# Designing a minibinder for a DUF6673 protein

The target is a DUF6673 domain-containing protein from Oscillospiraceae.

Target sequence: MSLYKFGNFEIEFDPTDVAFVEKYEFAVTKYQERITTVSKEGKASEVMMRICDIFYDVFDSLFGKGTSKKMFGKTNSVDLCAKALKQLANGMNDYSKTLELLPKGTVGSSAKGKK

Starting binder: MEEEEEEEEELEELEEFLDELRREIRYLERILRVMERTGGDYERYRRIRERLKAAKALAEMVEELIEILRVLRED

Folding the sequences together gives this model.
Amino acid sequence: MSLYKFGNFEIEFDPTDVAFVEKYEFAVTKYQERITTVSKEGKASEVMMRICDIFYDVFDSLFGKGTSKKMFGKTNSVDLCAKALKQLANGMNDYSKTLELLPKGTVGSSAKGKK
Amino acid sequence: MEEEEEEEEELEELEEFLDELRREIRYLERILRVMERTGGDYERYRRIRERLKAAKALAEMVEELIEILRVLRED
Repeated sequence: MSLYKFGNFEIEFDPTDVAFVEKYEFAVTKYQERITTVSKEGKASEVMMRICDIFYDVFDSLFGKGTSKKMFGKTNSVDLCAKALKQLANGMNDYSKTLELLPKGTVGSSAKGKK
Repeated sequence: MEEEEEEEEELEELEEFLDELRREIRYLERILRVMERTGGDYERYRRIRERLKAAKALAEMVEELIEILRVLRED
């Protein structure tokens, strides 16, 4: 289990859960296409909002509807969205190094919060 | 002046993220090359390939964000 903070909101995710890992990999690929094709027409604020909306969809698809609102509140900031994605990506990268490089049977997740 | 300084920090942070992703990509590519030579565990090989695909998609996403932000700052 990895805990990440966004203001007072915390996200938990399990980088050893295959279902979550597959969801993450699919979402990153899908939303990368949306960002590279985002309309750049109009005001800077409109472009920024379109980018933020794509990020909101990423986090909501991974963690459930309403997650992006808890993470970001009323703030529409590409920088905050990118920082959040960076934290998620780093957590997923740590799993890869832990699992793929450690002897079999010594890799475990935090059982805190599981029943 | 404060807005200009904040925008510079945003770009620097994104560029740092891109550097991290590029290092991760090189690392994963190196592992895959070793595994291809040794004929190792197919499931682990497949998992690393998927992680590499995701890291590359992230890097492309961050590259596009940097470009967009630079263009918007020039305006």

All structures and binding outcomes here are computer predictions, not measurements.

## The two binder helices

Trial 1. How does the starting binder respond to E13A+F17Y+A54D?

Prediction: Computed binding goes down sharply, with no reliable pose. Originally, binder E13 forms a salt bridge with target K83, F17 rests against target K86 and A89, and A54 lies against target E25. An aspartate beside E25 could be repelled, but any of the changes may contribute.

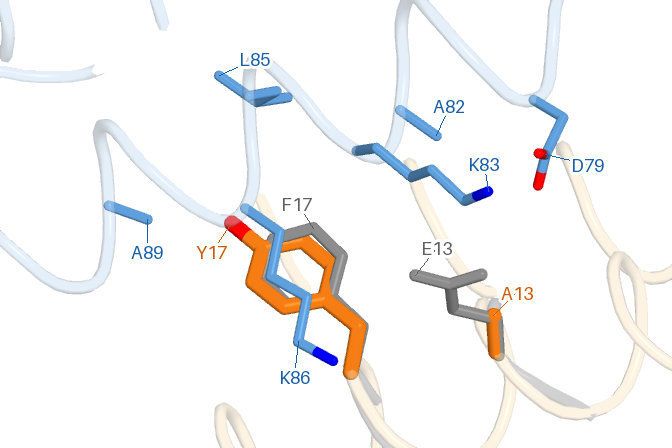
F17Y and E13A, overlaid on the earlier pose near target K83, K86 and A89, with old side chains gray, new ones orange and target residues blue. The close-ups each come from a single predicted structure, whose polar contacts are dashed; only those that persist from model to model count as bonds in the text.

Trial 2. What does E20D+Y27H+E60T+E64Y do to the starting binder?

Prediction: Predicted binding is essentially unchanged, and the changes are not kept. The shorter D20 loses the salt bridge to target K86, H27 leaves target K97, and T60 touches target Q32 without the former hydrogen bond. On helix 2, Y64 trades a salt bridge with target K40 for broader packing across I35, T36, V38 and K40, which may offset the losses.

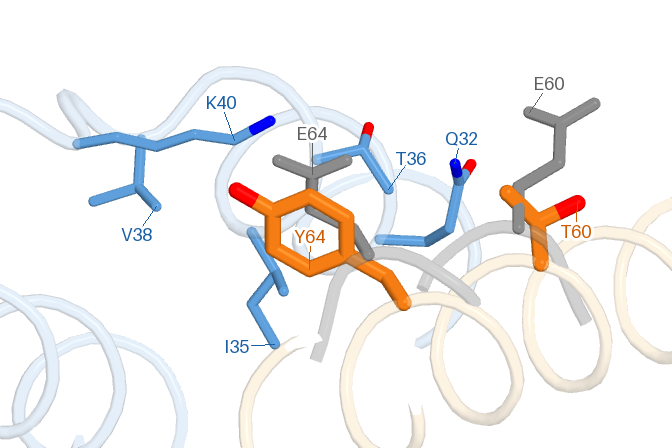
E64Y and E60T beside target Q32, I35, T36, V38 and K40.

Trial 3. What if two of those positions instead take E20L+E64N?

Prediction: The variant comes out behind, and its pose is uncertain. Neutral side chains cannot form the salt bridges to target K86 and K40, though trial 2 tolerates losing both. Perhaps the small asparagine lacks tyrosine's compensating surface.

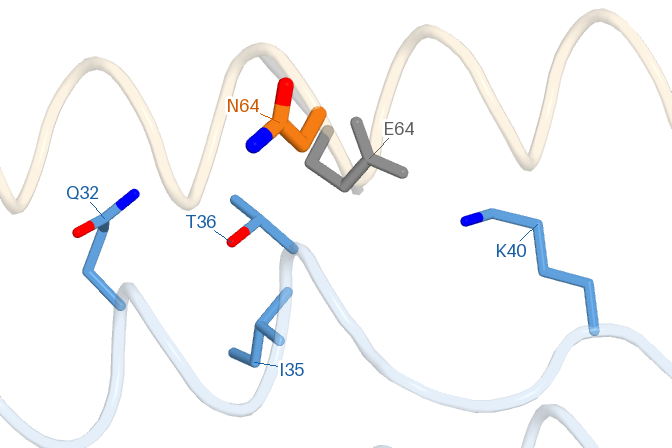
E64N, overlaid on the earlier pose near target I35, T36 and K40.

## Helix 2 and the neighboring face of helix 1

Trial 4. How does E24S+R44H+R47Y+I68L compare with the starting binder?

Prediction: Computed binding holds about level, so the starting design stays. The pose shifts. Binder Y47 reaches target T16, V18 and V21 and hydrogen-bonds to the P15 backbone, while H44 loses the salt bridge to target E100 and S24 only grazes target N93. L68 keeps isoleucine's contacts with target K40 and I51. Gains and losses appear to cancel.

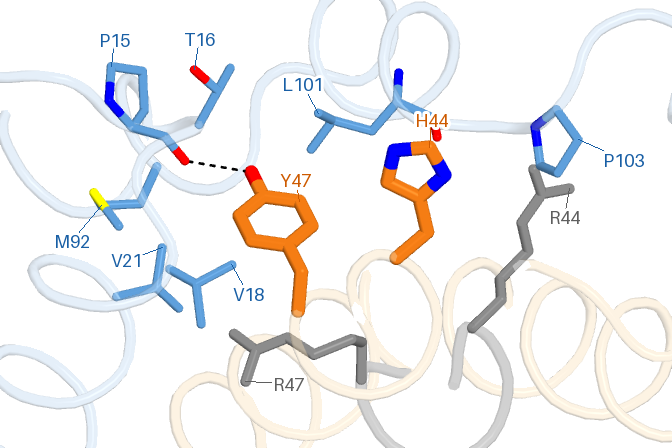
R47Y and R44H with target P15, T16, V18, V21, L101 and P103.

Trial 5. What follows from E16D+I48H+A55T?

Prediction: Predicted binding is improved, and this becomes the best design so far. Binder position 16 still only brushes target K86, H48 gives up isoleucine's contact with target E100, and the polar T55 comes just within reach of target N93. These contacts do not explain the gain.

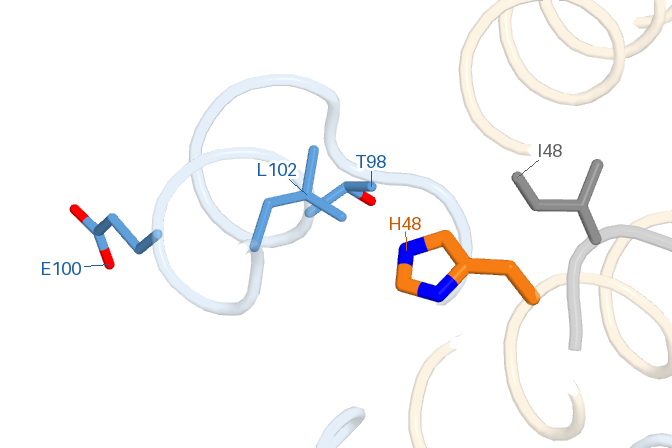
I48H near target T98, E100 and L102.

## Around the target's 78–93 helix

Trial 6. How does F17Y+E20Q+L72M fare against the best design so far?

Prediction: It is expected to reduce affinity. Binder F17 lies against target L85, K86 and A89, whereas Y17 keeps only K86, suggesting that a hydroxyl suits this largely nonpolar patch poorly. Q20 also loses the K86 salt bridge, and at the end of helix 2, M72 retains target M48 but loses A44 and V47.

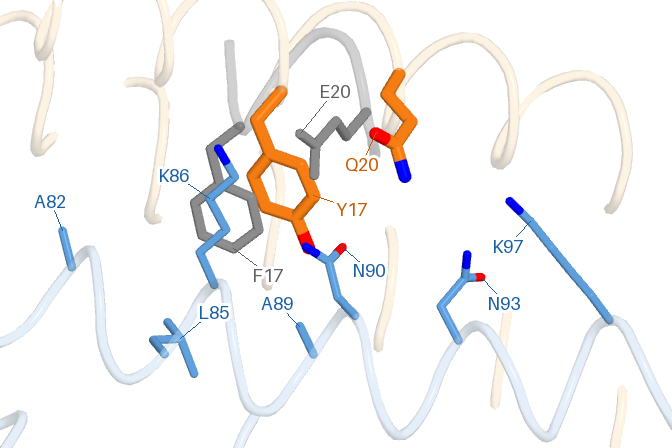
F17Y and E20Q with target L85, K86, A89 and N90.

Trial 7. What happens when helix 1 takes L14M+E20I+E24R+Y27F?

Prediction: Computed binding goes down. Binder M14 sits more snugly against target A82, and R24 hydrogen-bonds to target N90 and N93. However, I20 cannot pair with target K86, F27 has no lasting partner, and binder R51 loses its hydrogen bond to the target M92 backbone. New hydrogen bonds do not guarantee a predicted gain.

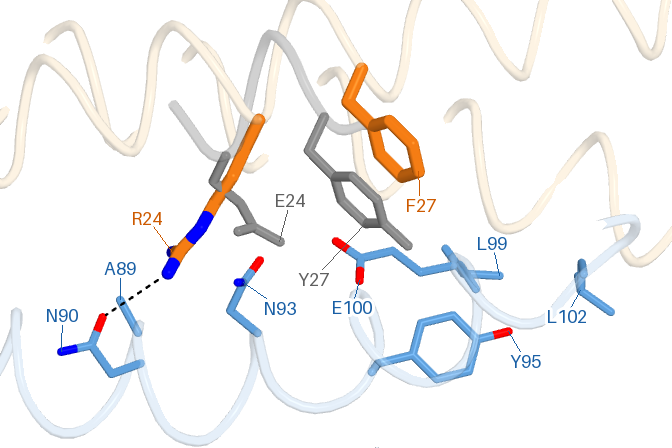
E24R and Y27F near target N90, N93 and L102.

Trial 8. What is the effect of E10G+V34S+L58A?

Prediction: The result is a large predicted loss, with no dependable pose. Beforehand, binder E10 touches target D79, V34 skims target T106, and L58 rests against target V28 and L85. Alanine probably leaves that hydrophobic patch unfilled, and glycine may loosen helix 1, but their effects cannot be separated.

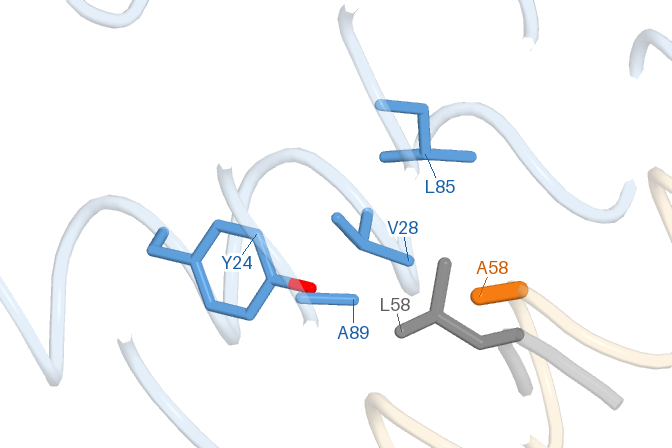
L58A near target Y24, V28, L85 and A89.

## The target's 18–28 stretch and the opposite flank

Trial 9. What does E43K+E50S do on helix 2?

Prediction: The pair comes out ahead and is carried forward. Binder E50 sits close to the like-charged target E25, whereas S50 hydrogen-bonds to it and also touches V21 and E22. Binder K43 reaches target V18, where glutamate had no stable contact. Removing negative charge opposite this acidic stretch plausibly helps.

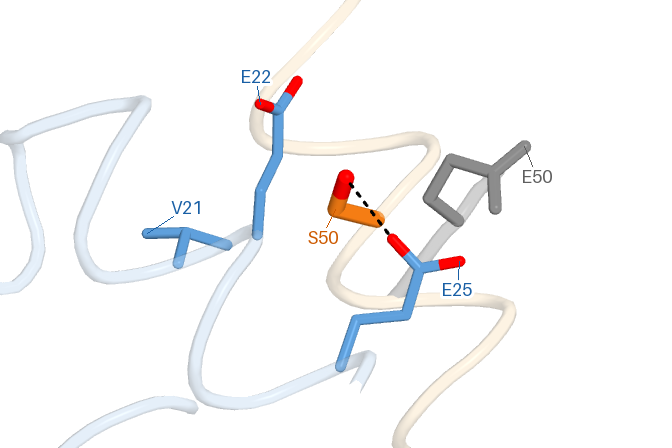
E50S beside target V21, E22 and E25.

Trial 10. How does the binder fare with E7I+E24S+L28E+K43W?

Prediction: These changes are expected to enhance affinity, and all are kept. Binder W43 offers target V18 a broad nonpolar ring in place of lysine. S24 stays against target N93 but loses a salt bridge to K97, E28 only grazes N93, and I7 has no persistent contact. Elsewhere, binder R47 gains a salt bridge to target E100. No single change clearly accounts for the result.

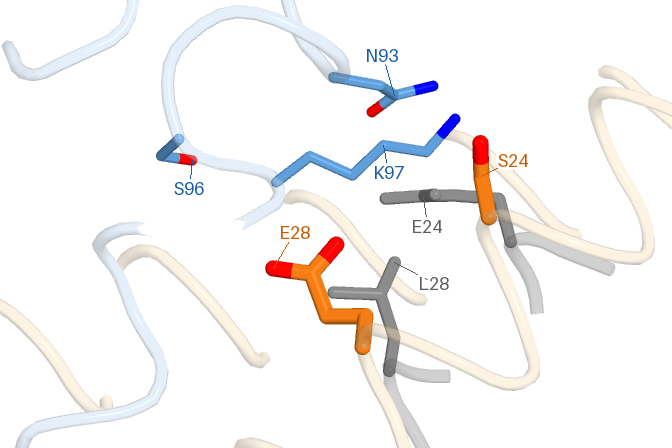
E24S and L28E near target N93, S96 and K97.

Trial 11. What comes of E10A+Y27E+L58I?

Prediction: Computed binding goes up, giving a new best design so far. Binder A10 removes a negative charge beside target D79 and also touches V78. I58 keeps leucine's contacts with target V28 and L85 and adds Y24, while E27 lies against target Y95. Less repulsion and fuller packing are both plausible causes. Unlike the glycine and alanine of trial 8, these residues favor a helix at 10 and preserve bulk at 58.

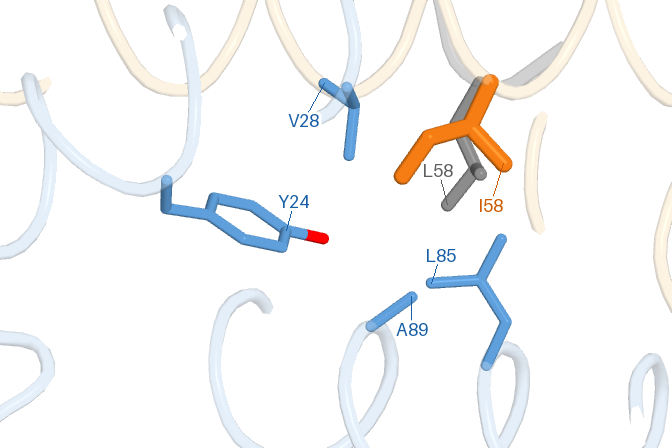
L58I among target Y24, V28, L85 and A89.

## Along helix 1 and at both ends of helix 2

Trial 12. How does F17L+E27I compare with the best design so far?

Prediction: Predicted binding is reduced. Binder L17 holds on to target L85 and K86 but loses A89, while I27 touches target Y95 as glutamate does. The smaller side chain at 17 seems the likelier cause, although it is not tested alone.

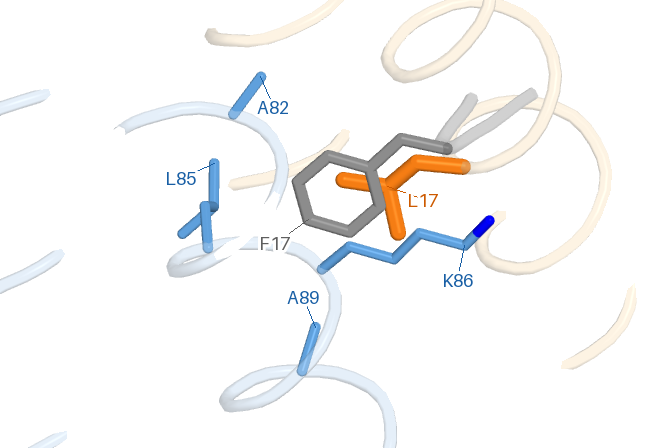
F17L with target A82, L85, K86 and A89.

Trial 13. What about E6D+F17Y+E28L+I68M?

Prediction: This variant comes out far behind. Binder Y17 again loses target L85 and A89. In the best design so far, binder E28 hydrogen-bonds to target Y95, a contact that disappears with leucine. D6 loses a faint touch on target M48, and binder E13 loses a salt bridge to target K86. M68 adds target V38 and I51, apparently too little to compensate.

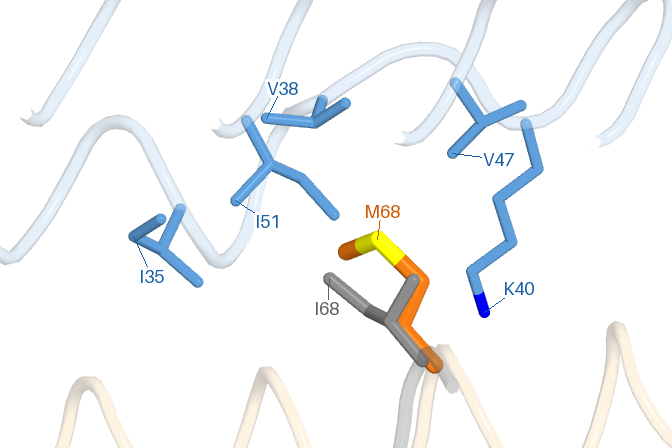
I68M near target V38, K40 and I51.

Trial 14. What does E9D+R44Q+R46M do?

Prediction: The outcome is a predicted loss. Binder M46 gives up arginine's salt bridge to target E22 and its contact with V18. Q44 leaves target L102, and D9 draws back from target D79. Since histidine at 44 is tolerated in trial 4, losing the positive charge at 46 is a reasonable suspect.

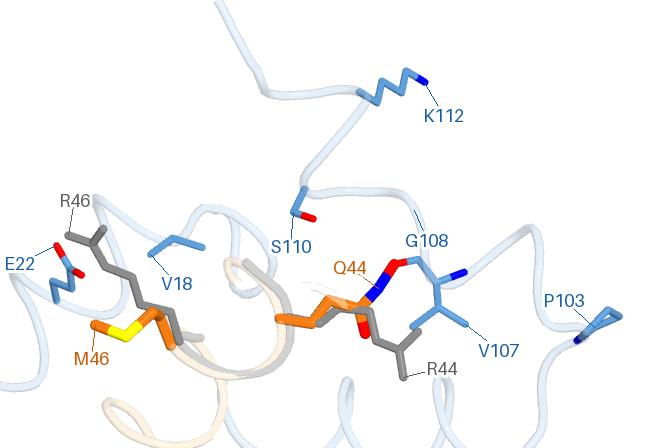
R44Q and R46M near target V18, E22 and P103.

Trial 15. How does I31T+L72R fare?

Prediction: Computed binding falls. The smaller, polar T31 loses isoleucine's contact with target Y95. Binder R72 hydrogen-bonds to the backbone of target K40 and G42 but abandons A44 and V47. Both positions lose nonpolar packing, which the new bonds seemingly cannot replace.

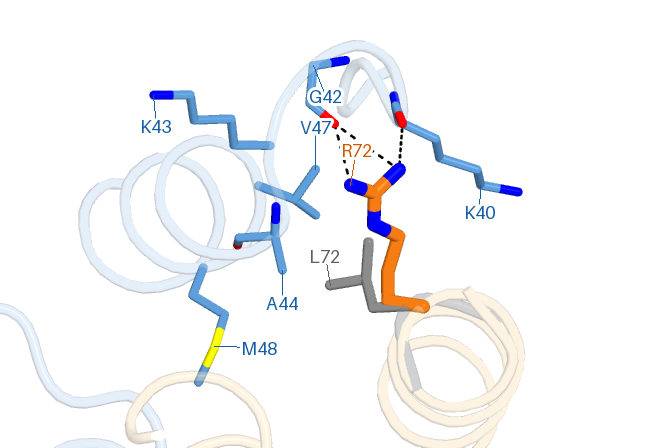
L72R near target K40, G42, A44 and V47.

Trial 16. What is the effect of E3N+F17I+I31V?

Prediction: The combination is expected to reduce affinity. Binder N3 loses the hydrogen bond to the target S45 backbone. I17 keeps target K86 but trades L85 and A89 for A82 and K83. V31 is nonpolar yet also loses target Y95, suggesting that reach matters at 31.

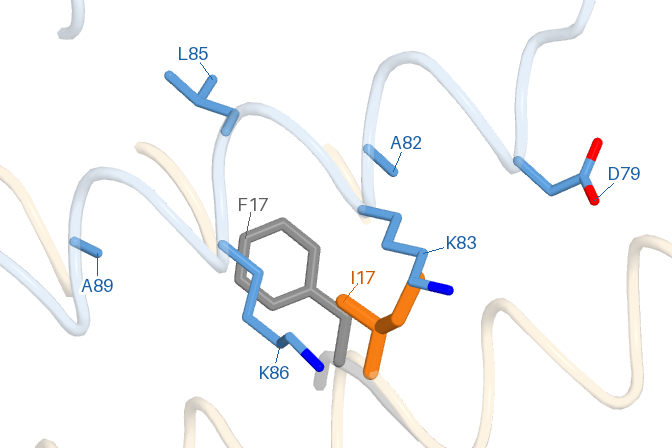
F17I with target A82, K83, L85, K86 and A89.

## What this target wants from a binder

The best design overall comes from trial 11 and carries the changes from trials 5, 9, 10 and 11. Its predicted binding is far better than the starting binder's, and its modelled interface is confident.

Final binder: MEEEEEIEEALEELEDFLDELRRSIREEERILRVMERTGGDYWRYRRHRSRLKATKAIAEMVEELIEILRVLRED

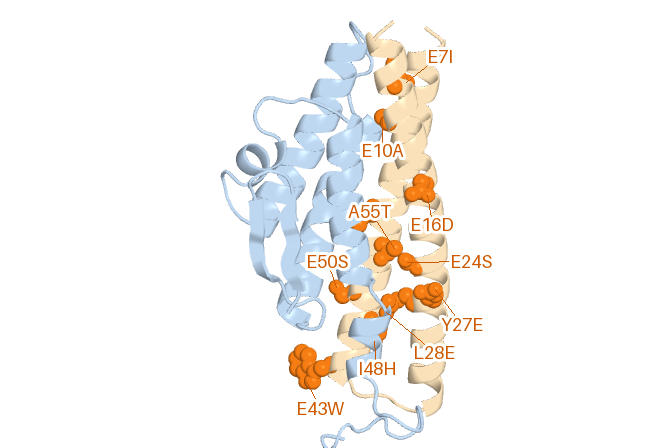
The final complex, with the target pale blue, the binder pale orange and side chains that differ from the start as orange spheres.

Every trial combines changes, so preferences at single positions are inferences. The predictions favor a hydrophobic center: binder F17 against target L85, K86 and A89, and I58 against target Y24, V28 and L85. Every variant with tyrosine, leucine or isoleucine at 17 comes out behind. Binder I31 on target Y95 and L72 on target A44 and V47 also appear to need their nonpolar bulk. Binder M61 and L65 cover target I35, but are never varied.

Around that center, the predictions favor matching the target's charges. Its acidic E22 and E25 suit arginine at binder position 46 and a small hydrogen-bonding serine at 50, while D79 suits alanine at 10. Target K86 pairs with binder E13, D16 and E20, although the bridge from 20 can be lost without a net penalty in trial 2. Binder E28 supplies hydrogen bonds to target Y95, and W43 covers target V18.

The predictions argue against acidic side chains facing target E25, replacing F17, shrinking positions 31 or 58, and trading nonpolar packing for extra hydrogen bonds.